The site on this target, an ATP-grasp domain-containing protein from Bacillales, poses a problem of mixed chemistry. It consists largely of loops, where nonpolar side chains lie among charged groups and exposed backbone. An 81-residue minibinder has to fit against this surface while competing with water for its polar groups.

Target sequence: MIKKTLGYLGILATPSTKYHPFPEKSFYAYLCQAGIRIGLPVYVFLPTQINFVTRTVIGYQYTKQKKWIKRRFPFPTFVYDRLSNRKKYETQIRKLKNDPSITFLGHVLGDKLKNHNLLIQHAGLAAYMPETELVTSLQVIKNMLDKYDAVVIKPMRNSLGIGVMKITSKQGSHRVEGRDFKNKIFYRKFSNRTALLLWLRNQFSVKMIAQPYLELSTPEGIPFDIRVLVQKNGQGEWVETGRAIRAGVVNGLTSNLCGGGKAHSCKPFLNKYFTEEQLQKIYSDIEYIVKELPPFLESKHGRLVELGIDIGVDRGGKVWLIEVNSKPGRASFRRIENSTYYRDVRLNPLRYTHYLAQLRKGR

Starting binder sequence: DDDDLDEDEAFEKFNKRFLKKVSKLSDKYNLPQKYAAKFYEKNYDEFKYFDKHYIKEEVNEFLEEIEKEVKKYDKKKKAKQ

The two are predicted to dock like this:
């Protein structure tokens, strides 16, 4: 019987000088070896080493002898897109995506505010989305302060907690606490709300959004979130393959920002802070998000392969959908889960590729 | 393997280095809030990249590029005075 090839899975990796020629070598080596076992050869390639004329790439493959080899490969049938810094390689990405012989495992999600606006249109998922308004005028902020004791104003493109302000304005207490764009923490008190709002008018240098302040921290003030990884498996079905607490360092007064830190197992961590009744509700809410979010986003963005879902839990046990990304990391799950669990987290992209390859052959 | 850094470890290392550099440059060149804010907005994709995947040499290059841009801004600012 003549063995049919399924084509190559090409891992599009980020070029790196420190981790020459690319980072994530242990993960990619694991996929290369697993690909041998299922007859789906895997190689890693870089956007800088593509020949569009000959339709070949310079690729790297981890062999059965546990050595990396470098050679020329034909274009891949499937692409697992792990490329970061996409602006630098935009032309190469576009040319690959325009090639009808190539199937990308998943598309990118794009603009965070655009995805927020899509999610609030979903009848069930909207309940987990924080109220979010583009600050087009002081009236937006005033309206939120009428609803909430505290409001957070932050850049629409926010990272590192820079430019974030927490506004508290209620009977006799009017203050702003924040971290400015020069990385300076500040506190300001005002005699009344009008004085506070007038001061705010002079503070907006970039597009800002307003949200209610969410207490997404432990009673000790340590910010945390729950990272849930969902992936397509070998049957083409969305499954949850991992979850972990990410607990950050105390970075100031804006606790609705989840920072980096140490990974923890969910149950032991959450048991410290929530009743069993609250935990059952929290887990039920996460289960709902995990079930509904991936197919909904696929209906808007086309094929997706995996999502990292960042979930906040406030002091009252309410669940909040904070962020979704299409290129989640996996290293946190190695420390929290056993080897079997970490095996699935790594193998599911390959299993899904095999599923797609079988569908391609049936045509 | 260094390639398997925890996302939280990568975030912490990048955050610490970047914020220290921004603070030093902001003080040295007396940067306006508006300039600093637009700089963060412009470089958002790089921040998201380094939040998840810390590579020391690439961060070094990025921080050097930031300093070059700030120096260019300062020269243009002084030339208008």
């Amino acid at each position: 019987m003549i063995k049919k090839t399924l084509g190559y899975l090409g891992i599009l990796a980020t070029p790196s000088t420190k981790y020459h020629p690319f980072p994530e070598k242990s993960f990619y080596a694991y996929l290369c070896q697993a690909g041998i076992r299922i007859g789906l050869p895997v190689y890693v390639f870089l956007p800088t080493q593509i020949n569009f004329v000959t339709r070949t790439v310079i690729g790297y493959q981890y062999t059965k002898q546990k050595k990396w080899i470098k050679r020329r490969f034909p274009f891949p049938t499937f692409v697992y897109d792990r490329l970061s810094n996409r602006k630098k390689y935009e032309t190469q990405i576009r040319k690959l995506k325009n090639d009808p012989s190539i199937t990308f495992l998943g598309h990118v999600l794009g603009d965070k505010l655009k995805n927020h606006n899509l999610l609030i249109q979903h009848a069930g998922l909207a309940a987990y989305m924080p109220e979010t308004e583009l600050v087009t005028s002081l009236q937006v902020i005033k309206n939120m302060l009428d609803k909430y004791d505290a409001v957070v104003i932050k850049p629409m493109r926010n990272s590192l907690g820079i430019g974030v302000m927490k506004i508290t304005s209620k009977q006799g207490s009017h203050r702003v606490e924040g971290r400015d764009f020069k990385n300076k923490i500040f506190y300001r008190k005002f005699s009344n709300r009008t004085a506070l709002l007038l001061w705010l008018r002079n503070q907006f240098s970039v597009k800002m959004i307003a949200q209610p302040y969410l207490e997404l921290s432990t009673p000790e003030g340590i910010p945390f979130d729950i990272r849930v990884l969902v992936q397509k498996n070998g049957q083409g079905e969305w499954v949850e393959t991992g979850r972990a607490i990410r607990a950050g360092v105390v970075n100031g007064l804006t606790s609705n920002l989840c920072g980096g830190g140490k990974a923890h197992s969910c149950k032991p961590f959450l048991n410290k802070y929530f009743t069993e009744e609250q935990l059952q509700k929290i887990y039920s809410d996460i289960e709902y998000i995990v079930k509904e979010l991936p197919p909904f986003l696929e209906s808007k963005h086309g094929r997706l392969v995996e999502l990292g879902i960042d979930i906040g839990v406030d002091r009252g046990g309410k669940v909040w959908l904070i962020e979704v990304n299409s290129k989640p990391g996996r290293a946190s799950f190695r420390r929290i889960e056993n080897s079997t669990y970490y095996r699935d987290v790594r193998l599911n992209p390959l299993r899904y590729t095999h599923y797609l390859a079988q569908l391609r052959k049936g045509r | 393997d260094d390639d398997d850094l925890d996302e939280d470890e990568a975030f912490e290392k990048f955050n610490k280095r970047f914020l220290k550099k921004v603070s030093k440059l902001s003080d040295k060149y007396n940067l306006p809030q508006k300039y600093a804010a637009k700089f963060y907005e412009k470089n958002y994709d790089e921040f998201k990249y380094f939040d998840k995947h810390y590579i020391k040499e690439e961060v070094n290059e990025f921080l050097e590029e930031i300093e070059k841009e700030v120096k260019k801004y300062d020269k243009k600012k002084k030339a208008k005075q």

All structures and outcomes here come from prediction rather than measurement. Each step is compared with the working design, the best variant up to that point.

## Step 1: Position 12

We begin with proline in place of Glu12, a residue in the binder's first helix with no lasting target contact. This variant is predicted to bind less avidly than the starting design, which remains the working design. The modelled binder finds no reliable placement. Proline lacks the backbone hydrogen that a helix needs, so it probably disturbs the fold.

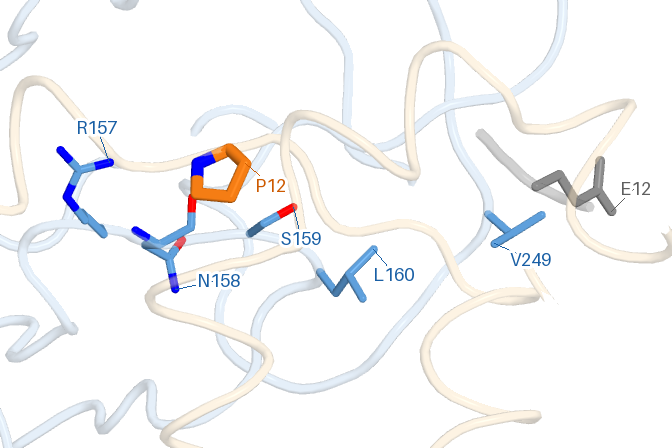
Proline (orange) in place of Glu12 (gray), overlaid on the earlier pose, with target residues including Arg157 and Leu160 in blue. Only one of the repeated predictions is pictured each time, with dashes for its possible hydrogen bonds; some don't hold up in repeat predictions, and the text doesn't count them.

## Step 2: Position 8

Next comes histidine in place of Asp8, a first-helix residue that grazes target Arg246 and Gly259 to Gly261. Binding is expected to stay level, and the working design is unchanged. Histidine only brushes target Arg246 and Glu323, suggesting that neither side chain contributes much here.

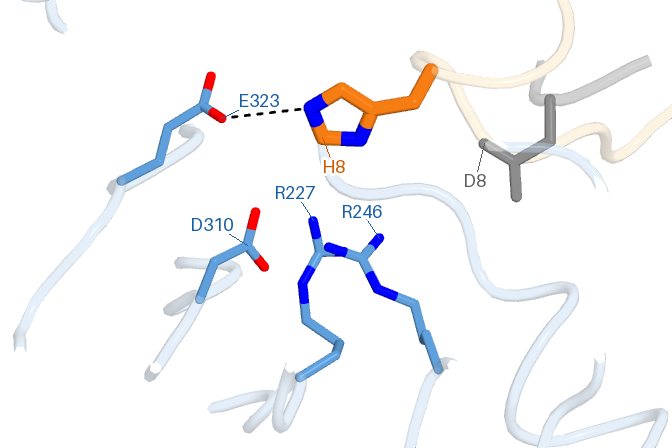
Histidine in place of Asp8, with the old binder overlaid on the new pose and target Arg246 and Glu323 shown.

## Step 3: Positions 1 and 2

The binder's opening loop receives leucine in place of Asp1 and arginine in place of Asp2. The aspartates lightly touch target Ser26 and Tyr19, respectively. The predicted grip stays as it was, and neither substitution is kept. Leu1 rests against target Lys25 and Ser26, while Arg2 finds no steady partner. Contacts at a presumably mobile chain end may be worth little.

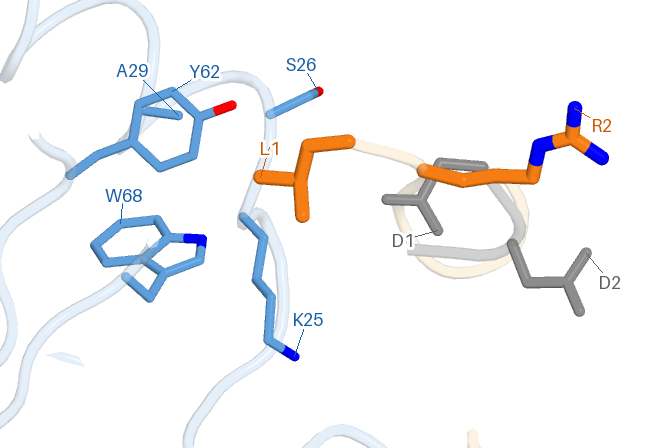
Leucine and arginine in place of Asp1 and Asp2, with target Lys25, Ser26 and Ala29.

## Step 4: Position 37

This step puts valine in place of Ala37, which lies in the binder's second helix against target Phe181. The variant is predicted to bind worse, so alanine stays. No dependable bound arrangement emerges. A branched side chain may crowd this close approach, and valine also suits a helix less well than alanine.

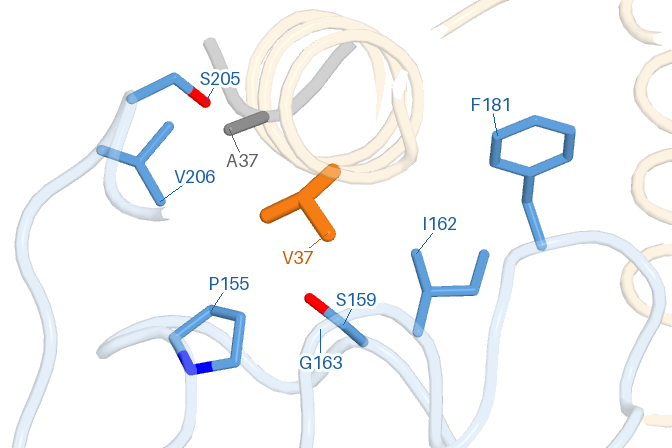
Valine in place of Ala37, with target Ile162, Phe181, Ser205 and Val206.

## Step 5: Position 51

Now consider glutamine in place of Asp51, which hydrogen-bonds to target Ser159 from late in the second helix. Think of this as a large predicted upgrade to binding, and it enters the working design.

Gln51 bonds to both the side chain and backbone of target Ser159. Elsewhere, binder Tyr40 and Lys52 gain hydrogen bonds to the backbone of target Phe181 and Lys327, respectively. A longer, uncharged residue may settle here more easily than aspartate, whose charge is costly to withdraw from water.

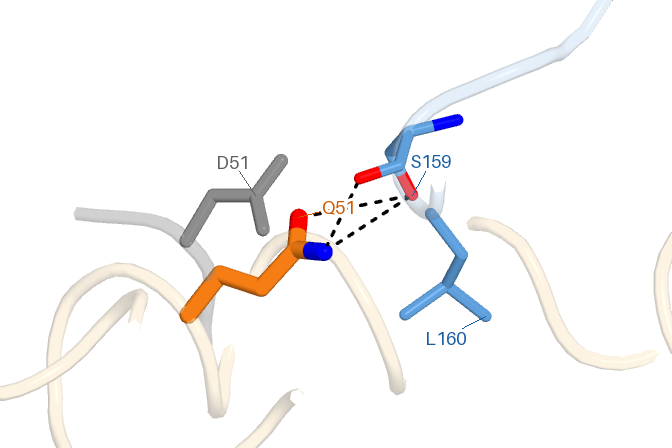
Glutamine in place of Asp51, with target Ser159 and Leu160.

## Step 6: Positions 8 and 37

Two substitutions come together: leucine in place of Asp8, which now skims target Cys258, and lysine in place of Ala37, beside target Phe181. This variant is predicted to bind far less avidly than the working design and is set aside. Its placement on the target is uncertain. Crowding by the long lysine would fit the valine result, but the effects of the two substitutions cannot be separated.

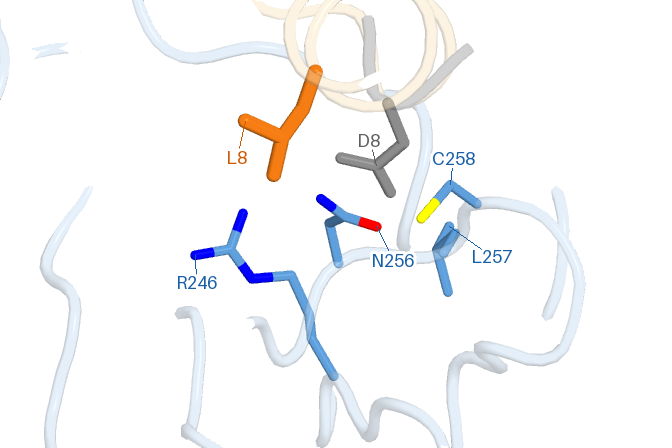
Leucine in place of Asp8, overlaid on the earlier pose, with target Arg246 and Cys258.

## Step 7: Position 36

The second helix takes leucine in place of Ala36, which touches target Phe181. Binding is expected to increase, and Leu36 joins Gln51 in the working design. Leucine reaches both Phe181 and Lys182 of the target. Its larger nonpolar surface probably covers the ring and the lysine's hydrocarbon stem well enough to offset losses elsewhere, including the salt bridge from binder Asp27 to target Lys184.

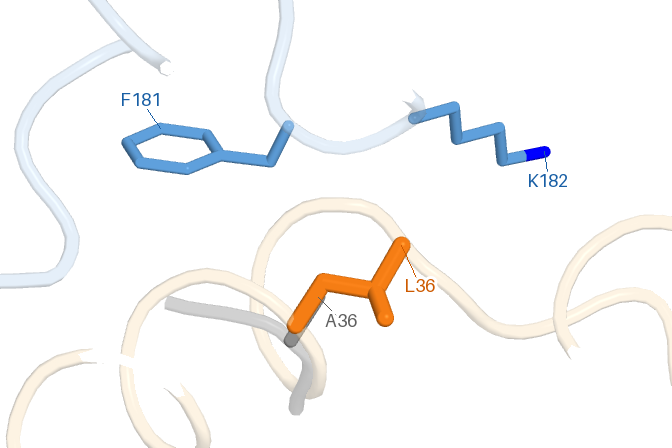
Leucine in place of Ala36, with target Phe181 and Lys182.

## Step 8: Position 53

The binder is altered by tyrosine in place of His53, a loop residue lying against target Glu24. Its modelled grip is about the same, so histidine remains. Tyrosine spans target Pro23 and Glu24, and binder Asp4 gains a salt bridge to target Arg330. The contacts do not explain why these additions bring no clear benefit.

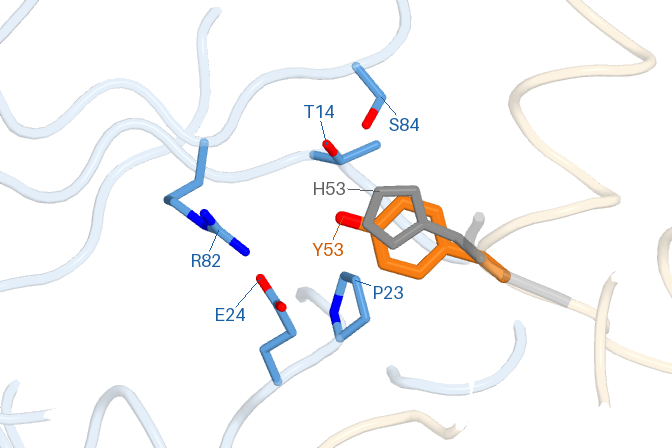
Tyrosine in place of His53, with target Thr14, Pro23 and Glu24.

## Step 9: Positions 33 and 41

Here the second helix carries aspartate in place of Gln33 and tyrosine in place of Glu41. Gln33 hydrogen-bonds to target Asp180 and the backbone of Phe181, while Glu41 touches target Val206. The variant is predicted to bind worse and is dropped.

Asp33 forms a salt bridge with target Lys182, but loses glutamine's hydrogen bonds and brings a negative charge close to target Asp180. Tyr41 lies against target Arg157, Val206 and Lys207. Repulsion and lost bonds at position 33 are plausible causes, although neither substitution is tested alone.

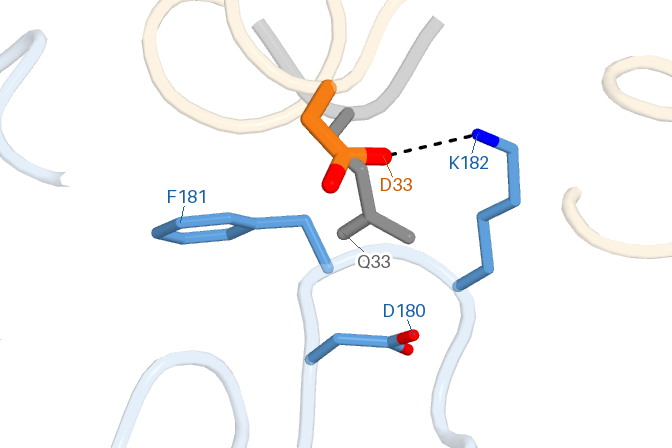
Aspartate in place of Gln33, with target Asp180, Phe181 and Lys182.

## Step 10: Position 37

Next is threonine in place of Ala37, which now meets target Phe181 and Val206. Count this as a predicted downgrade to binding, leaving alanine in the working design. Threonine keeps those contacts and adds a hydrogen bond to target Ser205, but binder Gln33 loses its hold on target Asp180. As with valine, extra bulk close to the backbone may disturb how the helix sits.

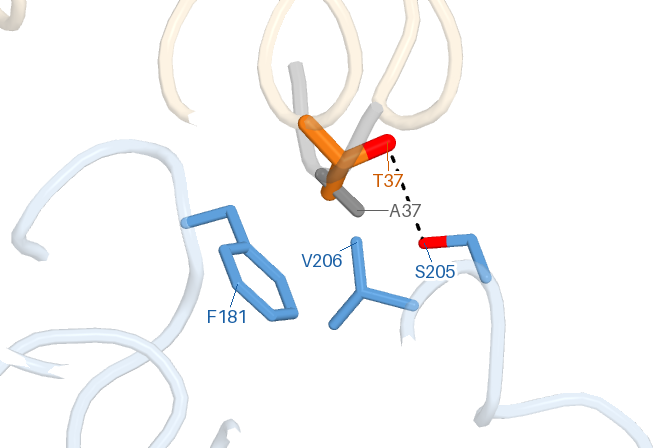
Threonine in place of Ala37, with target Phe181, Ser205 and Val206.

## Step 11: Positions 6 and 47

This step combines leucine in place of Asp6, a loop residue touching target Ala331, with isoleucine in place of Phe47, a second-helix residue against target Leu160. The variant is predicted to bind more avidly than the working design, and both substitutions are carried forward.

Leu6 contacts target Arg334 as well as Ala331, Ile47 stays on target Leu160, and binder Glu9 gains a salt bridge with target Arg335. Better nonpolar fit at either position could be responsible, so the credit belongs to the pair.

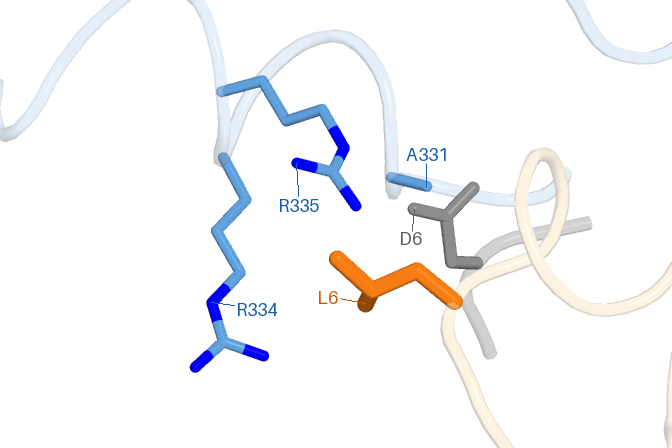
Leucine in place of Asp6, with target Ala331, Arg334 and Arg335.

## Step 12: Position 51

Consider tyrosine in place of Gln51, which bonds to the side chain and backbone of target Ser159. Binding is expected to hold level, so glutamine is retained. Tyrosine gives up those bonds and leans on target Leu160. Packing may substitute for hydrogen bonding here, and the earlier gain may owe much to removing aspartate's charge.

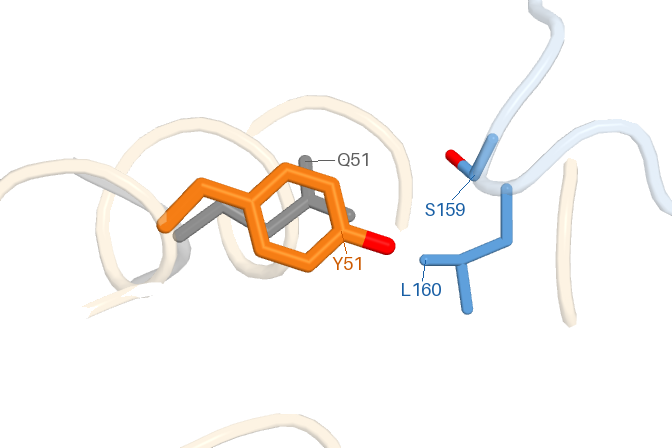
Tyrosine in place of Gln51, with target Ser159 and Leu160.

## Step 13: Position 40

The second helix is altered by leucine in place of Tyr40, which nestles among target Leu160, Ile162 and Phe181 and hydrogen-bonds to the Phe181 backbone. The predicted grip loosens, and tyrosine stays. Leucine still meets target Ile162 and Phe181, but loses both Leu160 and the hydrogen bond. This spot seems to suit a broad ring with a polar tip.

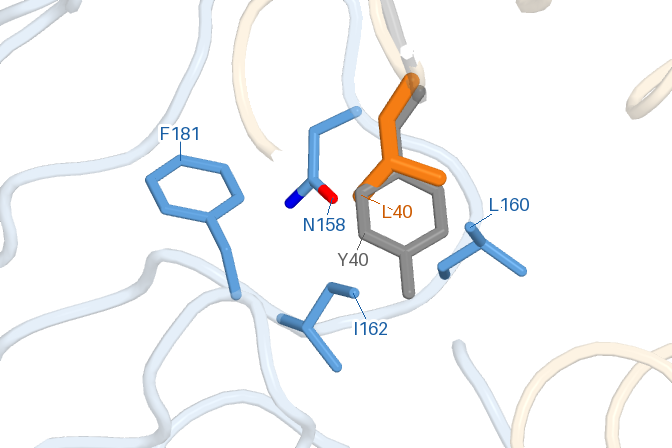
Leucine in place of Tyr40, with target Leu160, Ile162 and Phe181.

## Step 14: Position 36

This step puts glutamine in place of Leu36, which covers target Phe181 and Lys182. The variant is computed to bind worse, so leucine is kept. Glutamine preserves those contacts and bonds to the backbone of target Phe181, while binder Tyr40 loses its own bond to that backbone. The amide may compete with tyrosine while offering a poorer nonpolar surface.

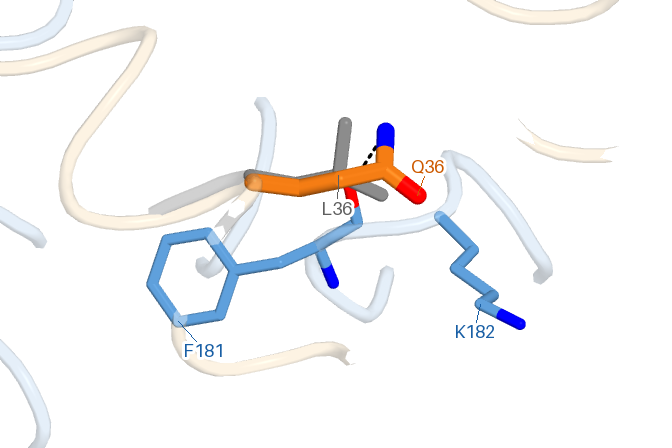
Glutamine in place of Leu36, with target Phe181 and Lys182.

## What the target asks of a binder

The best design overall has leucine in place of both Asp6 and Ala36, isoleucine in place of Phe47, and glutamine in place of Asp51. It is predicted to bind far better than the start, and its interface is modelled with confidence.

Final binder sequence: DDDDLLEDEAFEKFNKRFLKKVSKLSDKYNLPQKYLAKFYEKNYDEIKYFQKHYIKEEVNEFLEEIEKEVKKYDKKKKAKQ

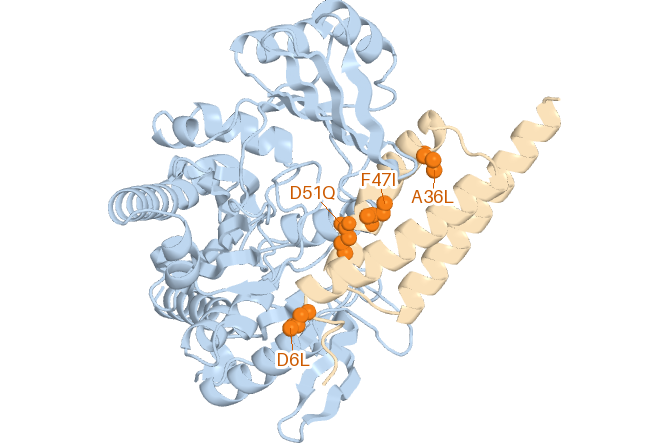
The final complex, with the target pale blue, the binder pale orange and side chains that differ from the start as orange spheres.

The binder's second helix carries much of the interface. Around target Phe181, the predictions favor nonpolar leucine at binder position 36, small alanine at 37 and tyrosine at 40, probably supported by hydrogen-bonding glutamine at 33. Near target Ser159 and Leu160, they favor an uncharged residue with some reach at binder position 51, either glutamine or tyrosine. Binder Leu6 and Ile47 are favored as a pair.

Within the binder, the predictions argue against proline at 12, added bulk at 37, a polar amide at 36, trading tyrosine for leucine at 40, and aspartate at 51 or possibly 33. A new hydrogen bond is not enough on its own, so weigh each one against the neighboring contacts it may displace.